The target is a cupin domain-containing protein.

Target sequence: MEAQDLNIAHHFGGGVYAKETHVKAGQVLVQHKHEHAHLSVLACGTVEVLVGGARSIVAGPACLTIEAGKHHGIRALTDVVWYCIHSTDCTDPQEVDEVLIADGTDAGEMQAIARGLA

Starting binder sequence: NPNKDYGPGDILISVDEEGNVTVSFQSREDSMSLVVDEDINVLEFKHNLLPGFGAEALTDDIIEFAEEFGMLSEERLRKLRRVLRRLLREAMNQ

Computed backbone of the complex, before any changes:
């Protein structure tokens, strides 16, 4: 458990990855769009959320579904703890974001390579 | 070639009590951090960006979200966009 130096801690277990982000009041965090919808958990605090142009205010504890293919941003209205939760077999914090973006496309390609298909 | 977006990563935008603006981006292969003062003078710029990094797309998203969340005045947004474009272009110039 390492949340010491940045606003991010990474948790892996049971085929699930949880990205824990601490955002101070007034800060805006923008996260990259993903190939698959995922859950986000607002553990505590209040955020203004923008997803694909849609705006809402959410107070935690709350759980949201973030649709595939949409950039999303939050503005912390208080200090917040925000989690993004993804299904993945990856356990490497430095690679996981790349895997989550490409997993739908690469899975088919990797299967073909493993079977020796041209 | 795939569309050259800036790729997977996180953008953080903040304004401190003195009016200094911090913008950062962190991905697996690319990173940048810019701190500017209230007048958008550069206080700090750090970067590790590979050739072909989607600098224009990153700049557009930073400005779009800062504007949509009302973080900066129109004049400061214009100045910030200009500085980001210049610094990122210089950082990537071969």

All structures and binding outcomes described here were computed, and none was measured.

## Mutant 1

Swapping Pro8Asn and Phe69Ile into the starting binder, the first parent, made predicted binding far weaker. Loop residue Pro8 had rested on target Asp97, Glu98 and Ile101, whereas Asn8 only grazed Leu100. On the binder's first helix, Phe69 had occupied a target pocket formed by Val28, Glu48, Leu50, Gly73, Ile74 and Arg75. The smaller isoleucine reached only Val28 and Leu50, and the binder shifted, costing its Ile13 and Phe65 contacts too.

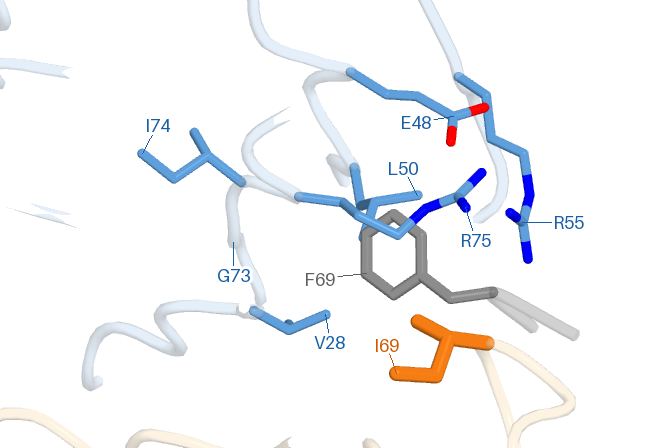
Phe69Ile, with the old side chain gray, the new one orange, and target residues including Val28, Leu50 and Arg75 blue. These views use one predicted model apiece and draw its polar contacts as dashes; the text counts only contacts that most of the models share.

## Mutant 2

Asp10His, Ile13Val and Phe69Leu together ranked far lower than the parent. The mutant could not be placed reliably, so its contacts were unknown. The swaps removed the carboxylate that paired with target Lys19, shortened the side chain on target Val28 and took the ring from the pocket, any of which may have hurt.

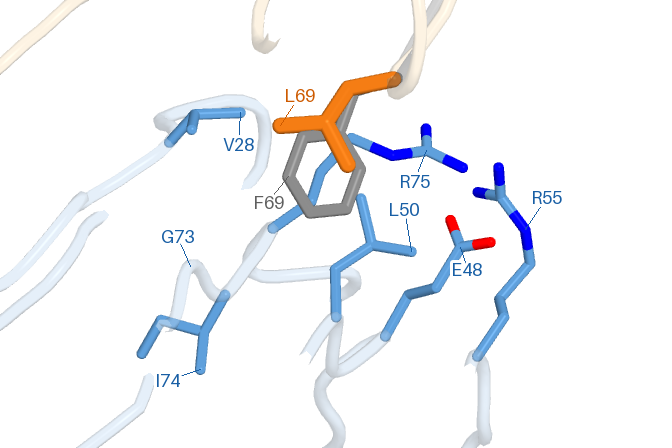
Phe69Leu overlaid on the parent's pose, near target Val28, Leu50 and Arg75.

## Mutant 3

With Arg28Lys and Phe69Ile, the design was expected to be a far weaker binder. The binder's loop residue 28 traded contact with target Gln94 and Glu98 for a salt bridge to Glu95. Ile69 made backbone hydrogen bonds to target Arg55 and Arg75, but again covered only Val28 and Leu50, and binder Ile13 lost its packing on Val28. The resemblance to mutant 1 suggested that isoleucine filled the pocket poorly.

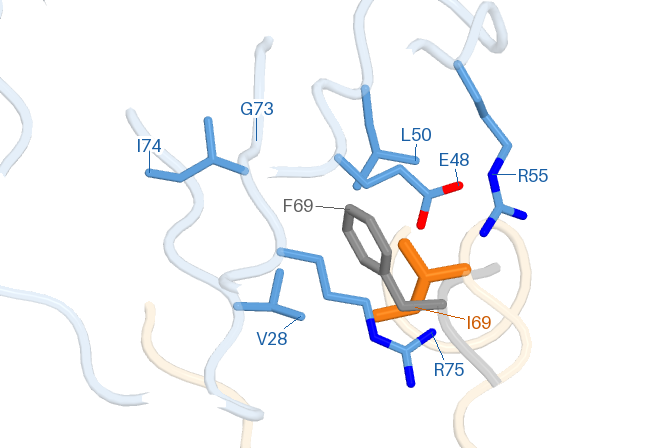
Phe69Ile among target Val28, Leu50, Arg55 and Arg75.

## Mutant 4

Predicted binding was far weaker with Gly9Thr and Phe69Gln, and no dependable bound arrangement emerged. Binder Gly9 had only skimmed target Val30, Gln31 and His32. Threonine may have restricted that loop, while glutamine offered a polar amide to a pocket partly lined by nonpolar side chains.

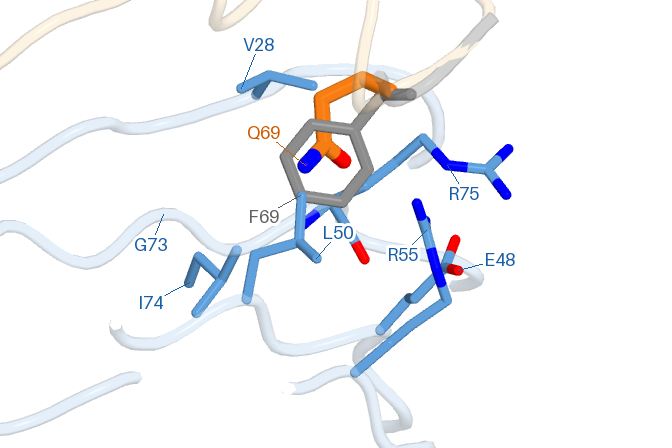
Phe69Gln superimposed on the parent's pose, beside target Val28, Leu50 and Gly73.

## Mutant 5

The pair Phe65Val and Phe69Gln ranked far lower. Binder Phe65, a helical turn from Phe69, had lain against target Val30, Leu50, His72 and Gly73. The mutant's placement was too uncertain to assign contacts, but removing both rings probably stripped much of the helix's hydrophobic binding face.

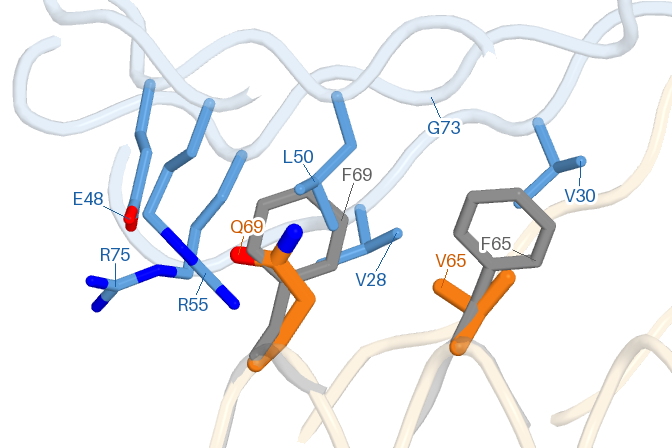
Phe65Val and Phe69Gln on the parent's pose, with target Val28, Val30, Leu50 and Gly73.

## Mutant 6

Gly7Leu with Phe65Asn left predicted binding about the same, and the parent was kept. Asn65 retained only the contact with target Val30. In the binder's loop, Gly7 had brushed target His32, whereas Leu7 reached Ala114. Either that new contact offset a loss, or the ring at position 65 was dispensable.

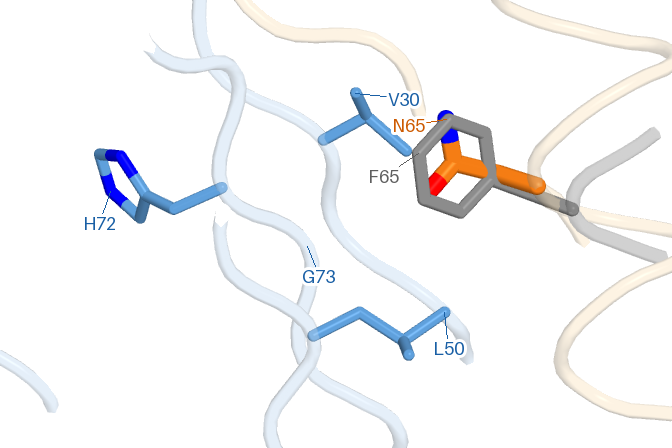
Phe65Asn facing target Val30, Leu50, His72 and Gly73.

## Mutant 7

The mutant carrying Pro8Tyr, Asp10Tyr and Phe69Tyr was expected to be a much weaker binder. Tyr69 kept the pocket contacts and added hydrogen bonds to the target backbone, although binder Ile13 lost its packing on target Val28. Tyr8 gave up target Glu98. Tyr10 gained target Leu6 and Gln31 but replaced the Lys19 salt bridge with a hydrogen bond. Losing the charge pair, or burying a hydroxyl in the pocket, may have outweighed the added contacts.

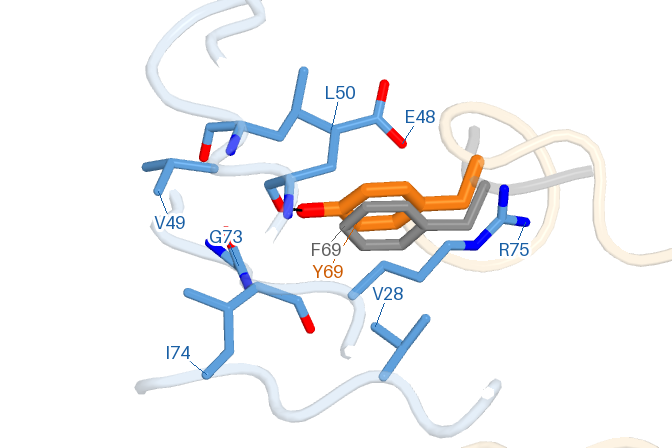
Phe69Tyr with target Glu48, Leu50, Gly73, Ile74 and Arg75.

## Mutant 8

Asp5Glu and Ile13Val ranked lower than the parent. On the binder's first strand, Val13 preserved the backbone hydrogen bond to target Val28 but, being a carbon shorter, no longer packed against it. Loop residue Asp5 had made only glancing contact with target His32 and Lys33, and Glu5 made none that persisted. The lost hydrophobic contact seemed the likelier cause.

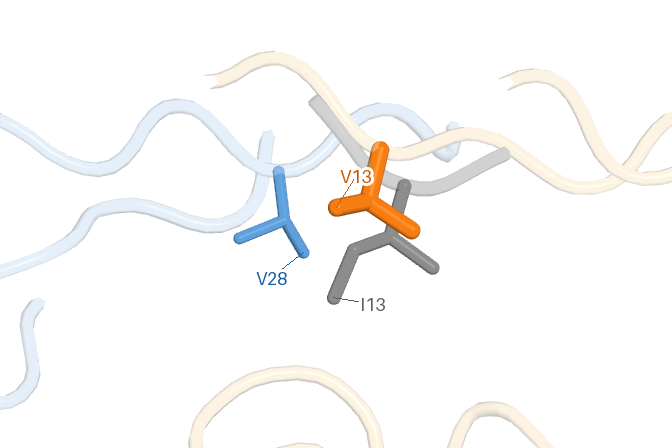
Ile13Val opposite target Val28.

## Mutant 9

Predicted binding was essentially unchanged by Asp61Leu and Glu68His, and neither helix swap was carried forward. Leu61 replaced a hydrogen bond to target His71 with packing on the same residue. His68, like the glutamate, touched target Leu50 and made a backbone hydrogen bond to Arg55. Although the binder shifted, both positions kept their partners, which may explain the tolerance.

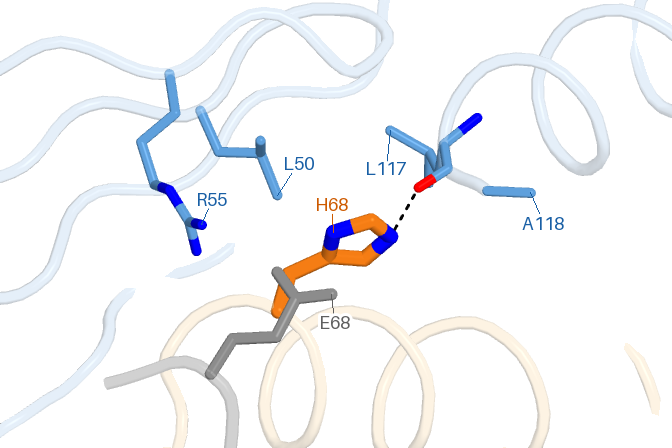
Glu68His near target Leu50, Arg55, Leu117 and Ala118.

## Mutant 10

Pro8Asp with Glu68Gly ranked higher and became the new parent. Asp8 gave up proline's seat on target Asp97, Glu98 and Ile101, and only lightly met His34, Val99 and Leu100. Gly68 lost contact with target Leu50 but kept the backbone hydrogen bond to Arg55, which needs no side chain. These contacts did not explain the gain, and neither swap was tested alone.

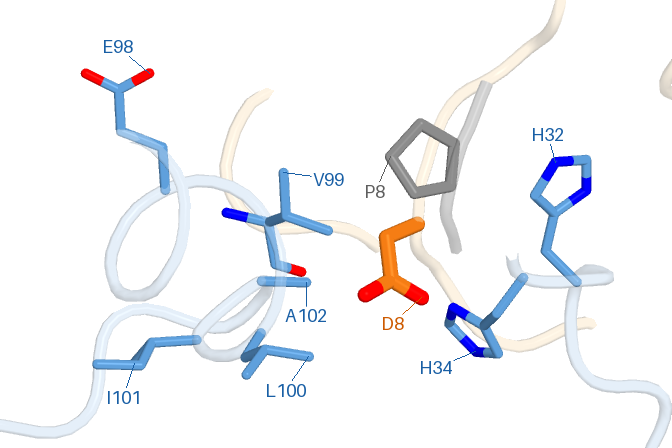
Pro8Asp beside target His34, Glu98, Val99, Leu100 and Ile101.

## Mutant 11

Introducing Asp8Phe, Ile13His and Asp16Phe made predicted binding far weaker than the new parent's. Phe8 spread across target His34, His86, Asp97, Leu100 and Ile101. His13 kept its hydrogen bond and packing with target Val28, and binder position 16 had no lasting contact before or after. However, the binder moved, separating its Leu12 from target Leu6 and its Ser14 from target Gln27. The bulky loop residue or the more polar histidine may have unsettled the strand.

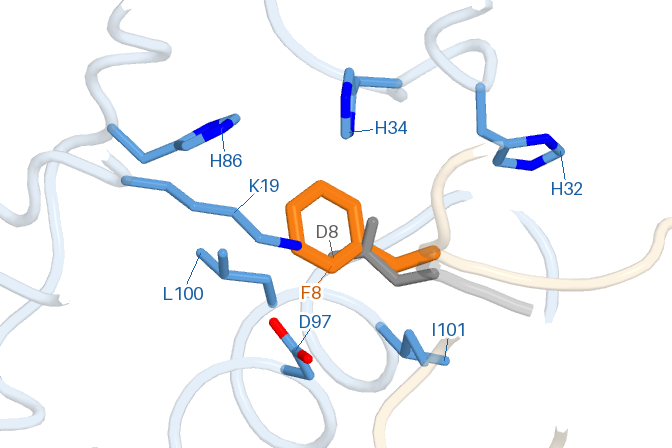
Asp8Phe among target His34, His86, Asp97, Leu100 and Ile101.

## Mutant 12

Asp5Glu, Leu12Ser and Phe69Met yielded what was expected to be a far weaker binder, with no trustworthy placement on the target. In the parent, Asp5 had hydrogen-bonded to target His32, and Leu12 had nestled against target Gln4, Leu6 and Gln27. Serine probably could not cover that surface, and flexible methionine may have been a poor substitute for a flat ring.

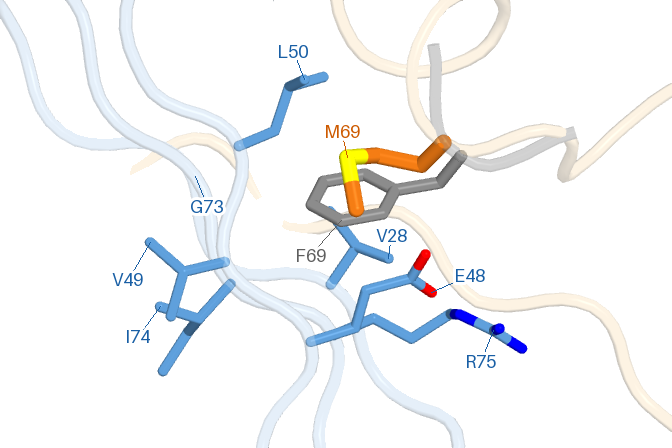
Phe69Met overlaid on the parent's pose, with target Val28, Glu48, Leu50 and Arg75.

## Mutant 13

The combination of Asp8Glu and Phe65Ile ranked far lower. The longer Glu8 hydrogen-bonded to target His34 and pressed against Leu100 and Ile101. Ile65 held target Val30 but lost Leu50, His71, His72 and Gly73, and the side chain of binder Ile13 came off target Val28. Since mutant 6 had tolerated losing the same ring, the cause might instead have been isoleucine's branched shape, the disturbed Ile13 or the glutamate.

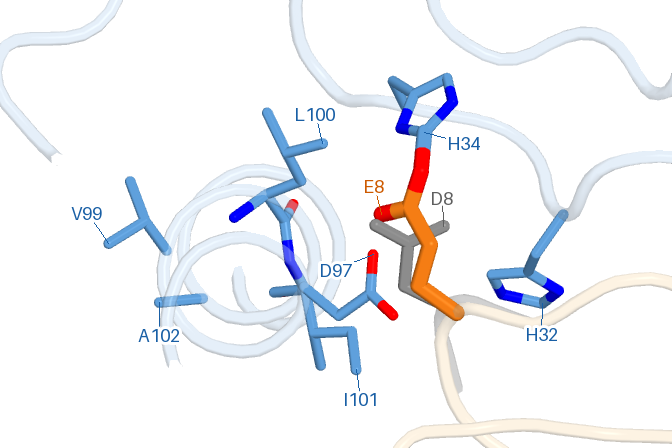
Asp8Glu next to target His34, Leu100 and Ile101.

## Mutant 14

Leu12Ile, Arg28His and Val35Ser ranked about level with the parent and were not retained. Ile12 kept target Leu6 but lost Gln4 and Gln27. His28 settled against target Gln94 and Glu98, where arginine had merely brushed Asp97. Position 35, on the binder's third strand, made no stable contact either way. Small gains and losses may have cancelled.

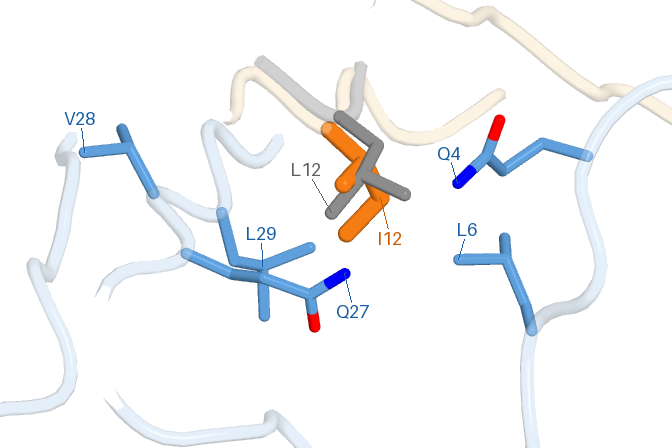
Leu12Ile with target Gln4, Leu6 and Gln27.

## Mutant 15

Predicted binding was stronger with Asp8Pro, Asn20Ser and Thr22Ser, and this mutant became the parent. The restored Pro8 again sat on target Asp97, Glu98 and Ile101. On the binder's second strand, where Asn20 and Thr22 had made little or no contact, both serines met target Met1. Ser22 also lay against target Gln4 and hydrogen-bonded to its backbone, as did binder Ser24 through a new hydrogen bond of its own.

Binder Ser14 gained contact with Gln4 and exchanged packing on target Gln27 for a hydrogen bond, while binder Asp10 lost target Leu29. The smaller side chains plausibly made room for the target's N-terminal segment, though no swap could be credited individually.

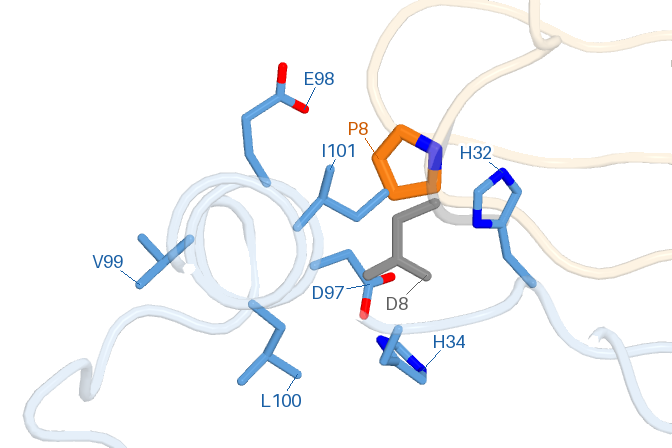
Asp8Pro beside target Asp97, Glu98 and Ile101.

## Mutant 16

With Arg28His, Val35Ile and Met71Tyr, the binder ranked far lower than its parent. His28 lost arginine's salt bridge to target Glu95 and hydrogen-bonded to the Gln94 backbone instead. Ile35 added target Glu2 to Met1 and Ala3. Loop residue Tyr71 kept target Val28, reached Arg75 and hydrogen-bonded to the Gly26 backbone. Binder Asp10 regained target Leu29, but Ser14 lost target Gln4 and its bond to Gln27, and Ser22 lost its bond to Gln4. The salt bridge and serine network may have been worth more than the added surface.

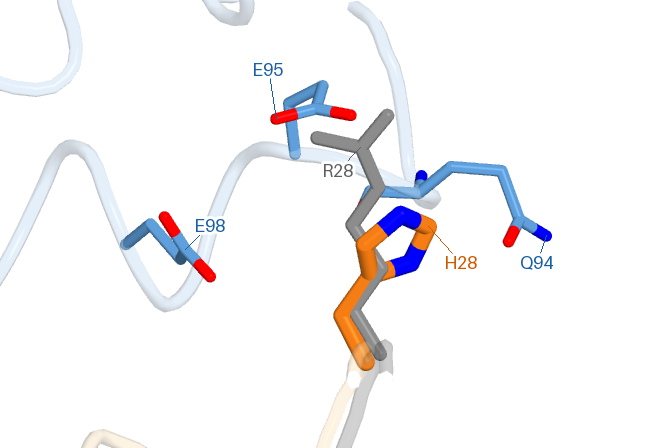
Arg28His near target Gln94, Glu95 and Glu98.

## What the predictions favored

Mutant 15 was the best design overall and was expected to be a far stronger binder than the start. With position 8 back to proline, its net swaps were Asn20Ser, Thr22Ser and Glu68Gly.

Final binder sequence: NPNKDYGPGDILISVDEEGSVSVSFQSREDSMSLVVDEDINVLEFKHNLLPGFGAEALTDDIIEFAEGFGMLSEERLRKLRRVLRRLLREAMNQ

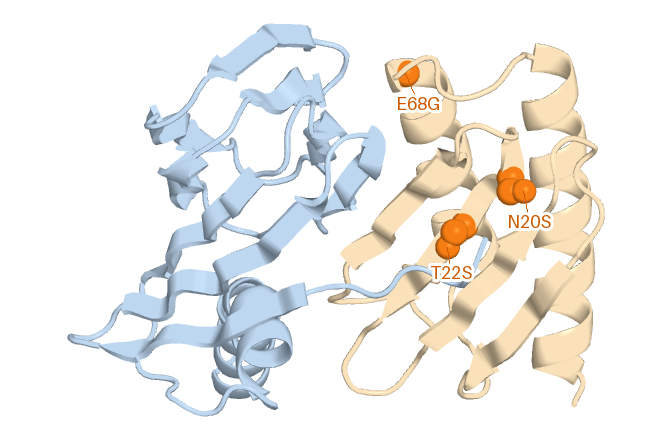
The final complex, with the target pale blue, the binder pale orange and the side chains that differ from the start as orange spheres.

The predictions favored phenylalanine at binder position 69, in the target pocket around Val28, Leu50 and Gly73 to Arg75. Every mutant with isoleucine, leucine, methionine, glutamine or tyrosine there ranked far lower, although each carried other swaps. Phe65 extended this hydrophobic face, with more mixed evidence that its ring was needed. Binder positions 61 and 68 were more permissive, and glycine sufficed at 68.

The favored binder also paired its first strand with the target's, through backbone hydrogen bonds and nonpolar packing from Ile11 to target Val30 and from Ile13 to target Val28. Alongside, an aliphatic residue at binder position 12 covered target Leu6. Small polar side chains at binder positions 14, 20, 22 and 24 accommodated the target's N-terminus. Binder Asp10 and Arg28 supplied opposite charges for target Lys19 and Glu95, and compact Pro8 fitted against the target helix at Asp97 to Ile101, though aspartate was also compatible with a gain.

The predictions argued against replacing Phe69, loosening Ile13 from target Val28, or adding bulk at the expense of existing salt bridges and strand contacts. Larger side chains repeatedly touched more of this target in mutants that nevertheless ranked far lower.